# Tuning a nanobody against an ArsR family regulator

The starting design is a 113-residue nanobody that sits against a patch of helix and loop on its target, an ArsR family transcriptional regulator from Alphaproteobacteria.

Target: MDISTATMAFAALSQPTRLEAFRLLAQAGPDGLRAGAIADHLGVVASTLSHHLSQLEQSGLVQSRRQGRHIIYACHSTRPERLCHYLTEACGAVSVERGMQFGPLPTAARG

Starting nanobody: QVQLQESGGGLVQPGGSLRLSCAASGTSGLGPLVGWYRQAPGKERELVASITSLGSTNYAESVEGRFTISRDNVKNTLYLQMNSLKPEDTAMYYCRDLNSDSWGQGTQVTVSS

A model of the two together, with the target as the first chain:
């Protein structure tokens, strides 16, 4: 991953709604979620969320596919891990061979 | 399409416990994001707790520490363990699959002495 790609990815995440949408999609797994489910869960207007999802997709952190009349969004399978690795290498951290693992997030109500 | 059926509601004294179940049937079972909602008389339906397919949970502030959401992906069943129940928890409880926007019929929980 180069600095240009990393910068675009961080810029896509530098907005609260986009960060929360990304985190939700990461935890939903590869089957992904419809835009309506994401909007409802986050409590945001559908047109606003559509704009945010487009920015996440343009950054390469999120992918979309058509399924019938709906567009399904999911996290890219490898780019989020590569972004984390890019940052931690800069801090002198030694990454394990398998990279960082994704798992259940802490309870959101505790912040 | 998924069909959702809640069970486990009832009358319980303050401080008591109940465990709600939501069985998912149909072609896909439980989706990637499922949750429990409740509606008390005269109030709007509100999110109680949600859980993702990878097990990440989210709780309403009013129930955190007292309720535990869980899912069994083999049985396609969503659970809500409700401990330390208060009269304010009295409501109709609904299971929802957010990705398909499917709702169950609801199960009544009444907390009264």
């Amino acid at each position: 991953m180069d600095i240009s790609t990393a910068t675009m990815a961080f810029a896509a995440l530098s907005q609260p709604t986009r960060l929360e949408a990304f985190r939700l999609l990461a935890q939903a797994g590869p089957d992904g979620l419809r835009a309506g489910a994401i909007a409802d869960h986050l409590g945001v207007v559908a047109s606003t969320l559509s704009h945010h999802l487009s920015q996440l997709e343009q950054s390469g952190l999120v992918q979309s596919r058509r399924q019938g009349r709906h567009i399904i969004y999911a996290c890219h399978s490898t780019r989020p891990e590569r972004l984390c690795h890019y940052l931690t290498e800069a801090c002198g951290a030694v990454s394990v061979e398998r990279g960082m693992q994704f798992g259940p997030l802490p309870t959101a109500a505790r912040g | 399409q998924v069909q959702l059926q809640e069970s486990g509601g009832g009358l319980v004294q303050p401080g008591g416990s109940l465990r709600l179940s939501c069985a998912a049937s149909g072609t896909s079972g439980l989706g990637p994001l499922v949750g429990w909602y409740r509606q008390a008389p005269g109030k709007e339906r509100e999110l109680v707790a949600s859980i993702t397919s990878l097990g990440s949970t989210n709780y309403a502030e009013s129930v955190e520490g007292r309720f535990t959401i869980s899912r069994d992906n083999v049985k396609n069943t969503l659970y809500l363990q409700m401990n330390s129940l208060k009269p304010e928890d009295t409501a109709m409880y609904y299971c929802r699959d957010l990705n398909s926007d499917s709702w169950g019929q609801g199960t009544q929980v009444t907390v009264s002495s």

All structures and outcomes here are computed, with each mutation's effect inferred from a predicted interface rather than measured. Numbering runs sequentially along each chain, without an antibody numbering scheme.

The nanobody's CDR1 loop rests on the target's Leu24, Ala28, Leu33 and His41. CDR2 lies along the target's Gln27 and Ala28, while CDR3 meets its Gly32 to Arg34 loop and Asp40. Each round mutates the nanobody's best version so far, called the baseline.

## 1. Asp101 in CDR3

Asp101 only grazes the target's Arg34. What happens on changing aspartate 101 to methionine?

Predicted binding is about the same, so the baseline stays. Met101 packs on the target's Arg34 and His70, and the pose shifts, adding contacts with its Ala37 and Asp40 but losing hydrogen bonds to its Gln27 and Ala28. These changes seem to cancel.

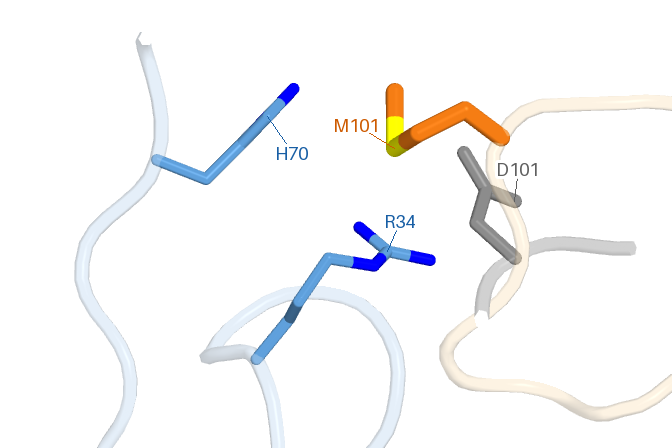
Aspartate 101 to methionine near the target's Arg34 and His70, with the old binder overlaid on the new pose (old side chain gray, new orange, target blue). In every panel, a dashed line is a polar contact in that particular model; the text goes by what most predictions agree on, which may be fewer bonds.

## 2. Asn58 in CDR2

Asn58 barely reaches the target's His41. How does asparagine 58 to lysine fare?

Predicted binding is stronger, and Lys58 joins the baseline. It packs on His41 and hydrogen-bonds to that residue's backbone. Lysine's long, flexible chain probably spans a gap that asparagine cannot.

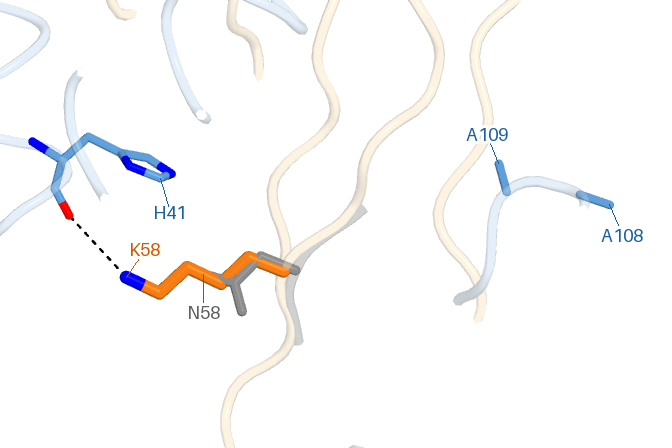
Asparagine 58 to lysine, with the target's His41, Ala108 and Ala109.

## 3. Asn99 in CDR3

Asn99 hydrogen-bonds to the backbone of the target's Gly32 and Arg34 and packs on the target's Leu33. What does asparagine 99 to aspartate do?

It brings a large predicted loss and is dropped. Asp99 gains a salt bridge with Arg34 and keeps the other contacts, except the bond to Gly32. Asparagine's amide can donate a hydrogen bond, whereas aspartate's carboxylate cannot, and that ability appears to be worth more here than a charge pair.

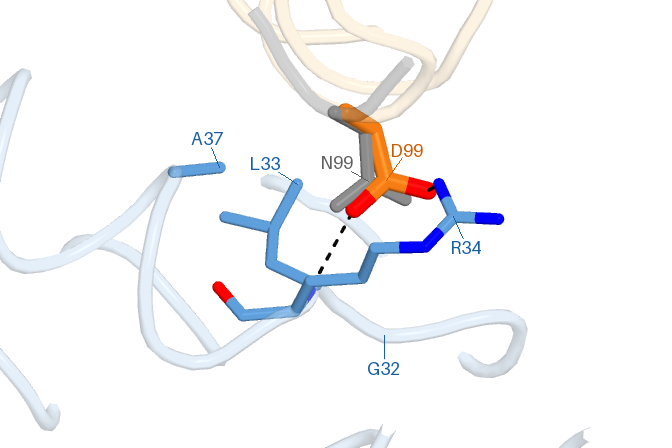
Asparagine 99 to aspartate beside the target's Gly32, Leu33, Arg34 and Ala37.

## 4. Ser50 in CDR2

Ser50 makes only glancing contact with the target's His41. Where does serine 50 to methionine lead?

The result is a predicted gain, and Met50 enters the baseline. It packs on His41, while the nanobody's Leu33 trades the target's Leu24 for Ala37. The larger nonpolar side chain likely fills space beside the histidine ring.

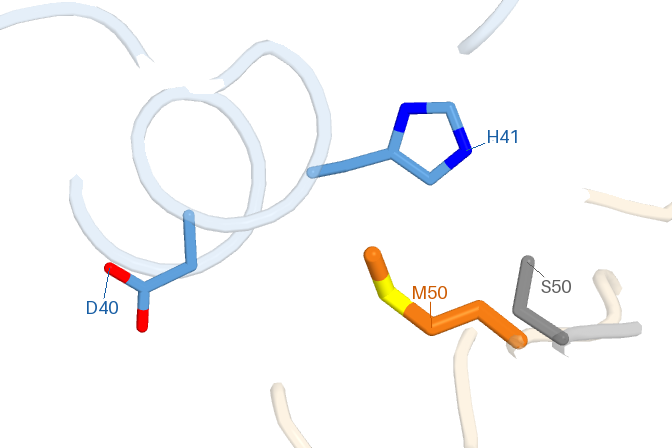
Serine 50 to methionine, with the target's Asp40 and His41.

## 5. Thr52 in CDR2

Thr52 packs on the target's Gln27 and hydrogen-bonds to its backbone. What follows from threonine 52 to asparagine?

Predicted binding is far weaker, so threonine stays. Asn52 keeps the hydrogen bond but packs on the target's Ala28 instead. The pose shifts, moving the nanobody's Pro32 off the target's Ala28 and Leu33 and onto Asp31. Hydrogen bonding alone seems insufficient at this position.

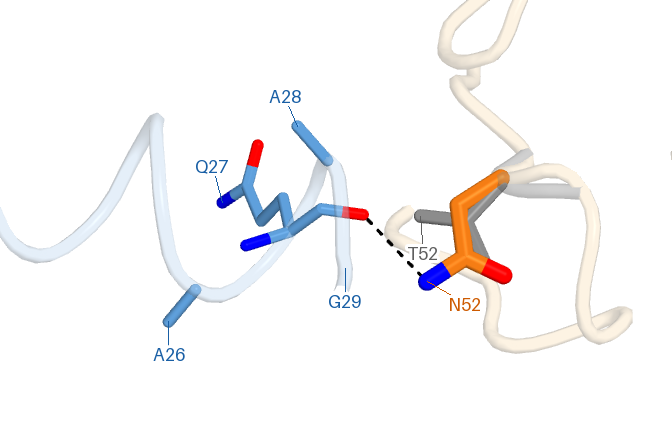
Threonine 52 to asparagine by the target's Ala26 to Gly29, with the old binder overlaid on the new pose.

## 6. Thr52 again

The baseline's Thr52 still has both contacts with the target's Gln27. How about threonine 52 to serine?

This too is a large predicted loss and is discarded. Ser52 hardly touches Gln27, the pose shifts, and the nanobody's Leu33 leaves the target's Ala37 and His41. Both replacements lack threonine's methyl branch, which may seat the side chain and steady the loop.

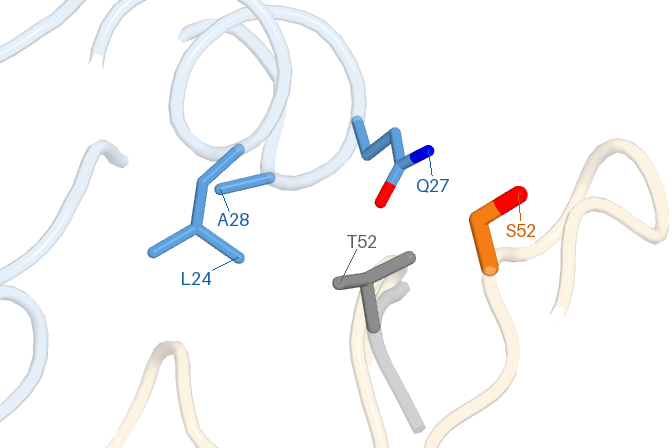
Threonine 52 to serine, with the target's Leu24, Gln27 and Ala28.

## 7. Lys58 and Asn99

Lys58 holds the target's His41, and Asn99 bonds to its Gly32 and Arg34. What comes of lysine 58 to serine together with asparagine 99 to glutamate?

Predicted binding falls sharply, and neither is kept. No reliable pose emerges, so new contacts cannot be read. Glutamate lacks a side-chain donor, as aspartate does, but the shortened side chain at 58 may share the blame.

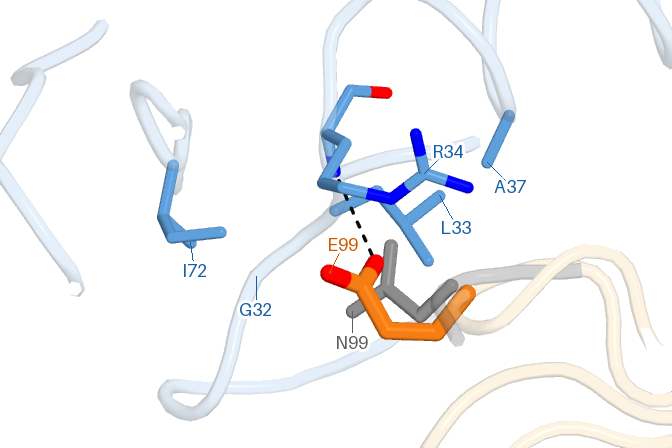
Asparagine 99 to glutamate, with the target's Gly32, Leu33, Arg34, Ala37 and Ile72.

## 8. Leu33 and Arg96

The nanobody's Leu33, in CDR1, packs on the target's Leu33, Ala37 and His41. Arg96, in CDR3, forms a salt bridge with the target's Asp40 but lies near the like-charged Arg34. What if we change leucine 33 to valine and arginine 96 to serine?

The predicted loss is large, and the baseline stands. The placement is too uncertain to interpret. Less packing and a missing salt bridge are both plausible causes, which this round cannot separate.

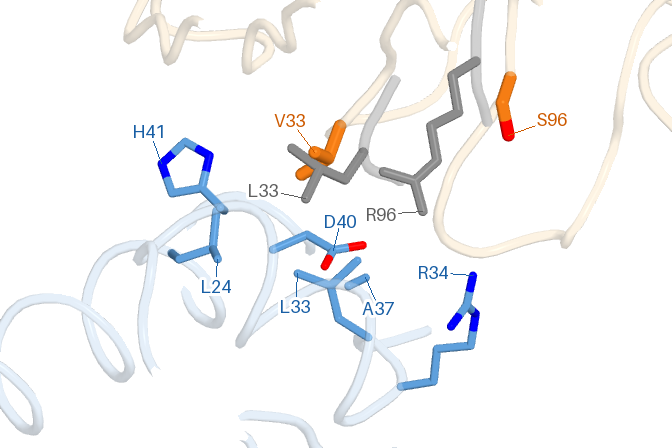
Leucine 33 to valine and arginine 96 to serine, with the target's Leu24, Leu33, Arg34, Ala37, Asp40 and His41.

## 9. Asn99 revisited

Asn99 still bonds to the target's Gly32 and Arg34. How does asparagine 99 to aspartate behave now that Met50 is present?

Again predicted binding is far weaker, this time without a dependable pose, and Asn99 remains. Seeing the loss in both backgrounds supports the inference that this loop suits a neutral amide better than an acid.

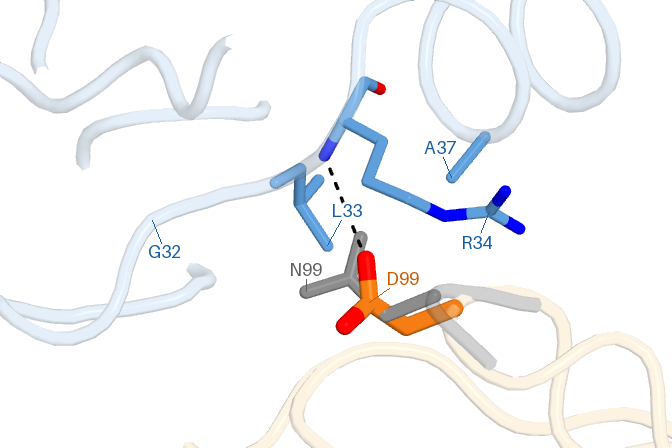
Asparagine 99 to aspartate, with the target's Gly32, Leu33, Arg34 and Ala37.

## 10. Ser56 and Lys58

In CDR2, Ser56 packs on the target's Gln27 and bonds to it through its own backbone, while Lys58 engages the target's His41. What is the effect of serine 56 to glycine with lysine 58 to serine?

Predicted binding is weaker, and the pair is set aside. Gly56 keeps the backbone bond but loses the packing, and Ser58 scarcely reaches His41. Either trimmed side chain could be responsible, though round 2 suggests that reach at 58 matters.

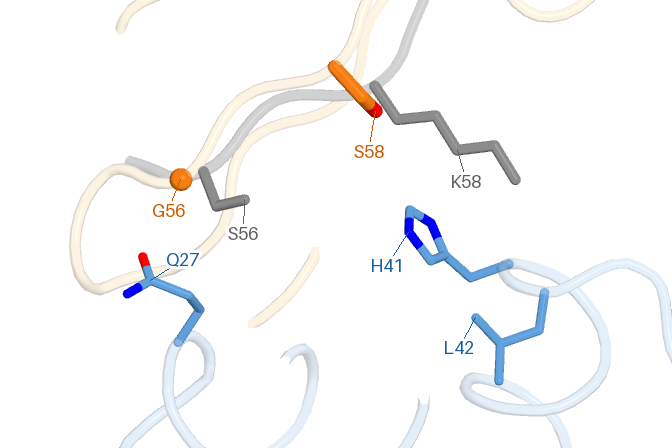
Serine 56 to glycine and lysine 58 to serine, with the target's Gln27, His41 and Leu42.

## 11. Leu54 and Ser56

Both CDR2 residues pack on the target's Gln27 and bond to it through their backbones. How do leucine 54 to tyrosine and serine 56 to asparagine fare together?

Predicted binding hardly changes, and the baseline stays. Tyr54 keeps both contacts and also packs on the target's Gly29. Asn56 packs on Gln27 without the bond. These positions may have room for larger side chains, or the effects may offset each other.

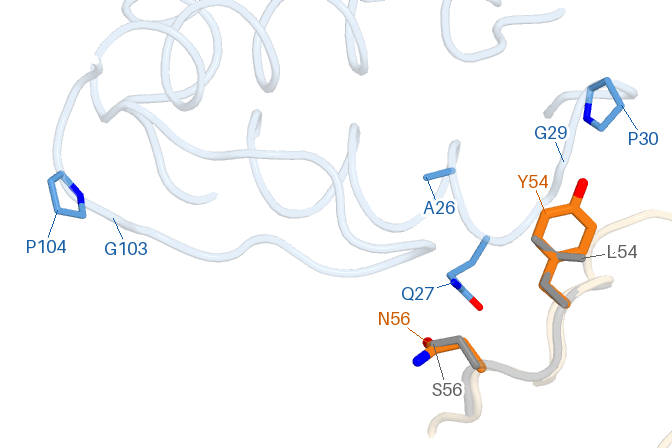
Leucine 54 to tyrosine and serine 56 to asparagine, with the target's Ala26, Gln27, Gly29, Pro30, Gly103 and Pro104.

## 12. Ser100 in CDR3

Ser100 just brushes the target's Arg34. Does serine 100 to threonine matter?

There is no clear predicted change, so serine remains. Thr100 is equally peripheral, and its extra methyl apparently finds nothing to pack against.

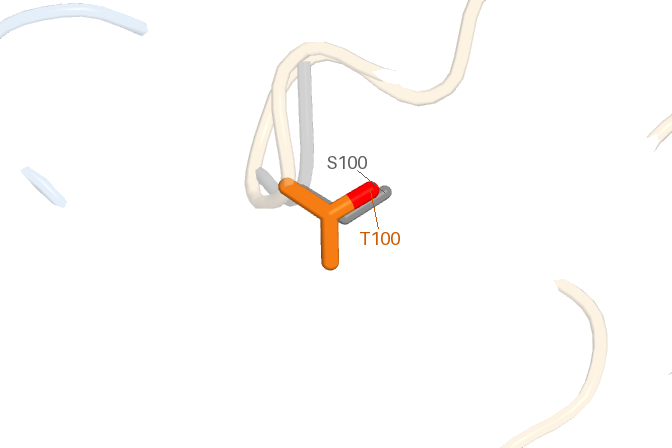
Serine 100 to threonine, with no target residue close enough to draw.

## 13. Met50 and Leu98

Met50 packs on the target's His41. Leu98, in CDR3, packs on the target's Ala37 and bonds to Arg34 through its own backbone. What results from methionine 50 to serine with leucine 98 to phenylalanine?

Predicted binding is stronger, and both mutations enter the baseline. Ser50 now hydrogen-bonds to His41, while Phe98 keeps leucine's contacts and adds packing on His41. The nanobody's Leu33 returns from the target's Ala37 to Leu24.

Only Phe98 separates this design from the round 2 baseline, so it earns the credit for the gain over that version. Its ring plausibly supplies the histidine packing that methionine provided.

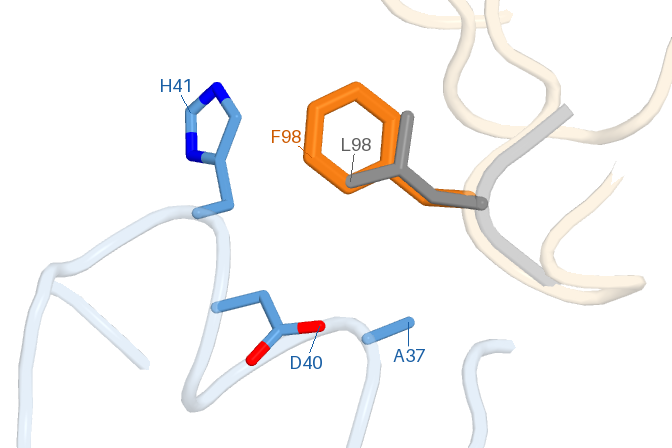
Leucine 98 to phenylalanine, with the target's Ala37, Asp40 and His41.

## 14. Arg96 in CDR3

Arg96 pairs with the target's Asp40 while sitting near its Arg34. What does arginine 96 to histidine change?

Predicted binding holds level, and arginine is retained. His96 makes no lasting contact with the target. Relief from repulsion by Arg34 may balance the lost salt bridge.

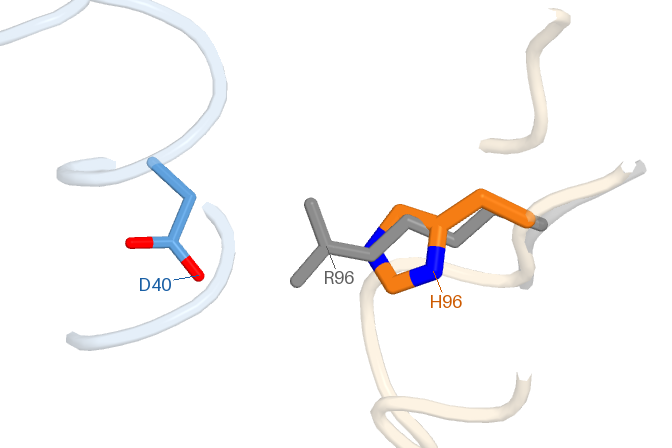
Arginine 96 to histidine, with the target's Asp40.

## 15. Leu33 in CDR1

The nanobody's Leu33 packs on the target's Leu24, Leu33 and His41. How does leucine 33 to valine do alone?

It gives a predicted loss, so leucine stays. Of those partners, Val33 keeps only the target's Leu33, and new contacts elsewhere with Gln27 and Asp40 do not compensate. Valine is probably too short to span the patch.

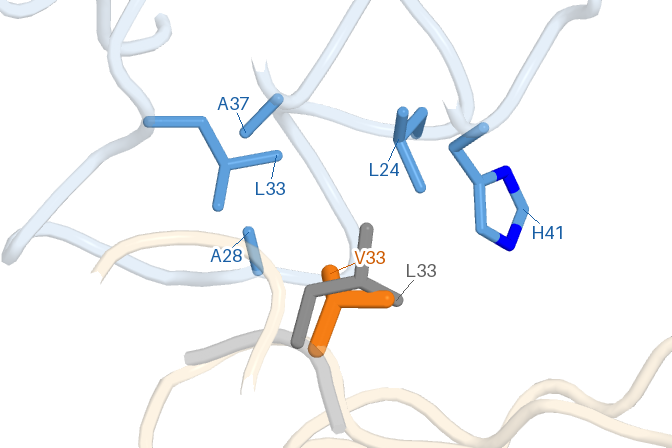
Leucine 33 to valine, with the target's Leu24, Ala28, Leu33, Ala37 and His41.

## 16. Leu54 in CDR2

Leu54 packs on the target's Gln27, and their backbones share a hydrogen bond. What happens with leucine 54 to proline?

Predicted binding weakens, and the mutation is dropped. Pro54 only skims the target's Gln27 and Ala28, and the bonds from the nanobody's Ser53 and Lys58 vanish too. Proline has no backbone NH to donate, which may explain why it disrupts a contact that tyrosine preserves.

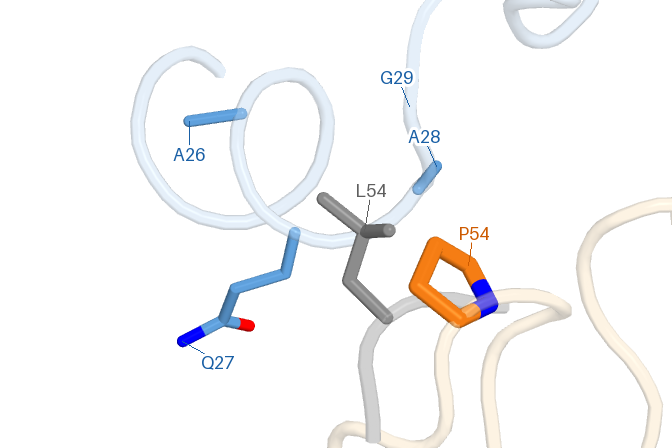
Leucine 54 to proline beside the target's Ala26 to Gly29.

## 17. Ser53 in CDR2

Ser53 hydrogen-bonds to the backbone of the target's Ala28. Where does serine 53 to proline take the design?

The outcome is a predicted loss, leaving the baseline unchanged. Pro53 packs on Ala28 without the bond, and neighboring Leu54 loses its backbone bond to the target's Gln27. The rigid ring likely distorts the loop as well as removing the hydroxyl.

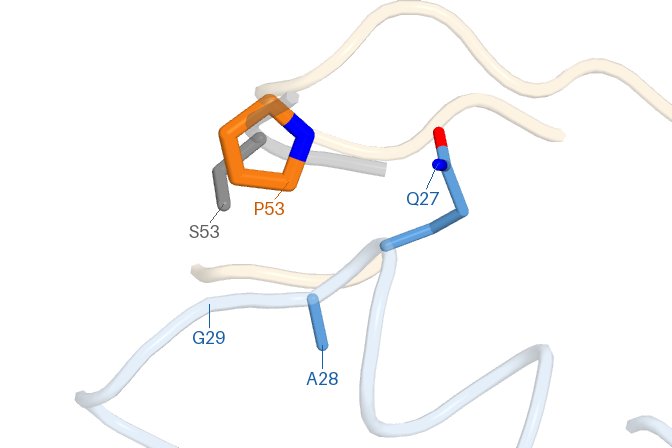
Serine 53 to proline, with the target's Gln27, Ala28 and Gly29.

## 18. Asp101 again

Asp101 lies at the fringe of the target's Arg34. What does aspartate 101 to asparagine do?

Predicted binding is essentially unchanged, and aspartate stays. Asn101 touches Arg34 just as lightly, suggesting that the charge here contributes little.

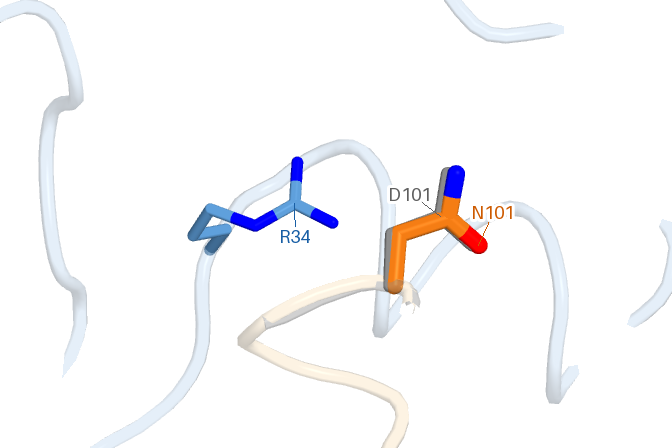
Aspartate 101 to asparagine near the target's Arg34, with the old binder overlaid on the new pose.

## What this target wants

The best design is the round 13 baseline, which differs from the start by asparagine 58 to lysine and leucine 98 to phenylalanine. Its predicted binding is far stronger, and its interface is modelled with confidence.

Final nanobody: QVQLQESGGGLVQPGGSLRLSCAASGTSGLGPLVGWYRQAPGKERELVASITSLGSTKYAESVEGRFTISRDNVKNTLYLQMNSLKPEDTAMYYCRDFNSDSWGQGTQVTVSS

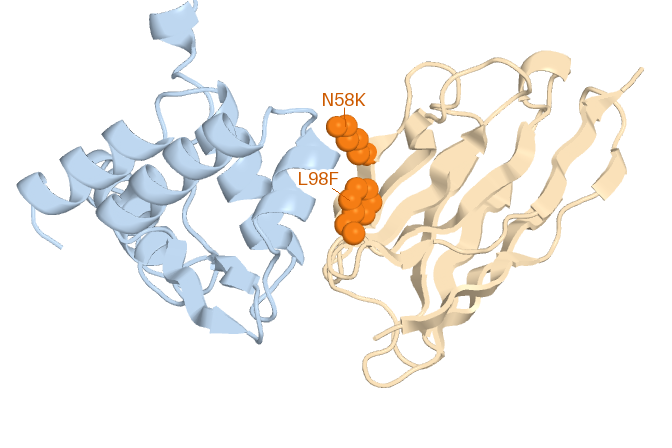
The final complex, with the target pale blue, the nanobody pale orange and the side chains that differ from the start as orange spheres.

The predictions favor surrounding the target's His41, using a long lysine at nanobody position 58 to reach its backbone and an aromatic ring at 98 to pack on it. Leucine at 33 ties that region to the target's Leu24 and Leu33.

They also favor preserving hydrogen bonds to the target's backbone. Along its Gln27 and Ala28, that means the nanobody's branched Thr52, Ser53 and a backbone NH at 54. At its Gly32 and Arg34, it means the neutral amide of the nanobody's Asn99.

The computed results argue against acids at nanobody position 99, even with an arginine nearby, and against proline at 53 or 54, serine or asparagine at 52, and valine at 33. Positions 100 and 101 look tolerant, and histidine can replace Arg96 without a clear predicted cost.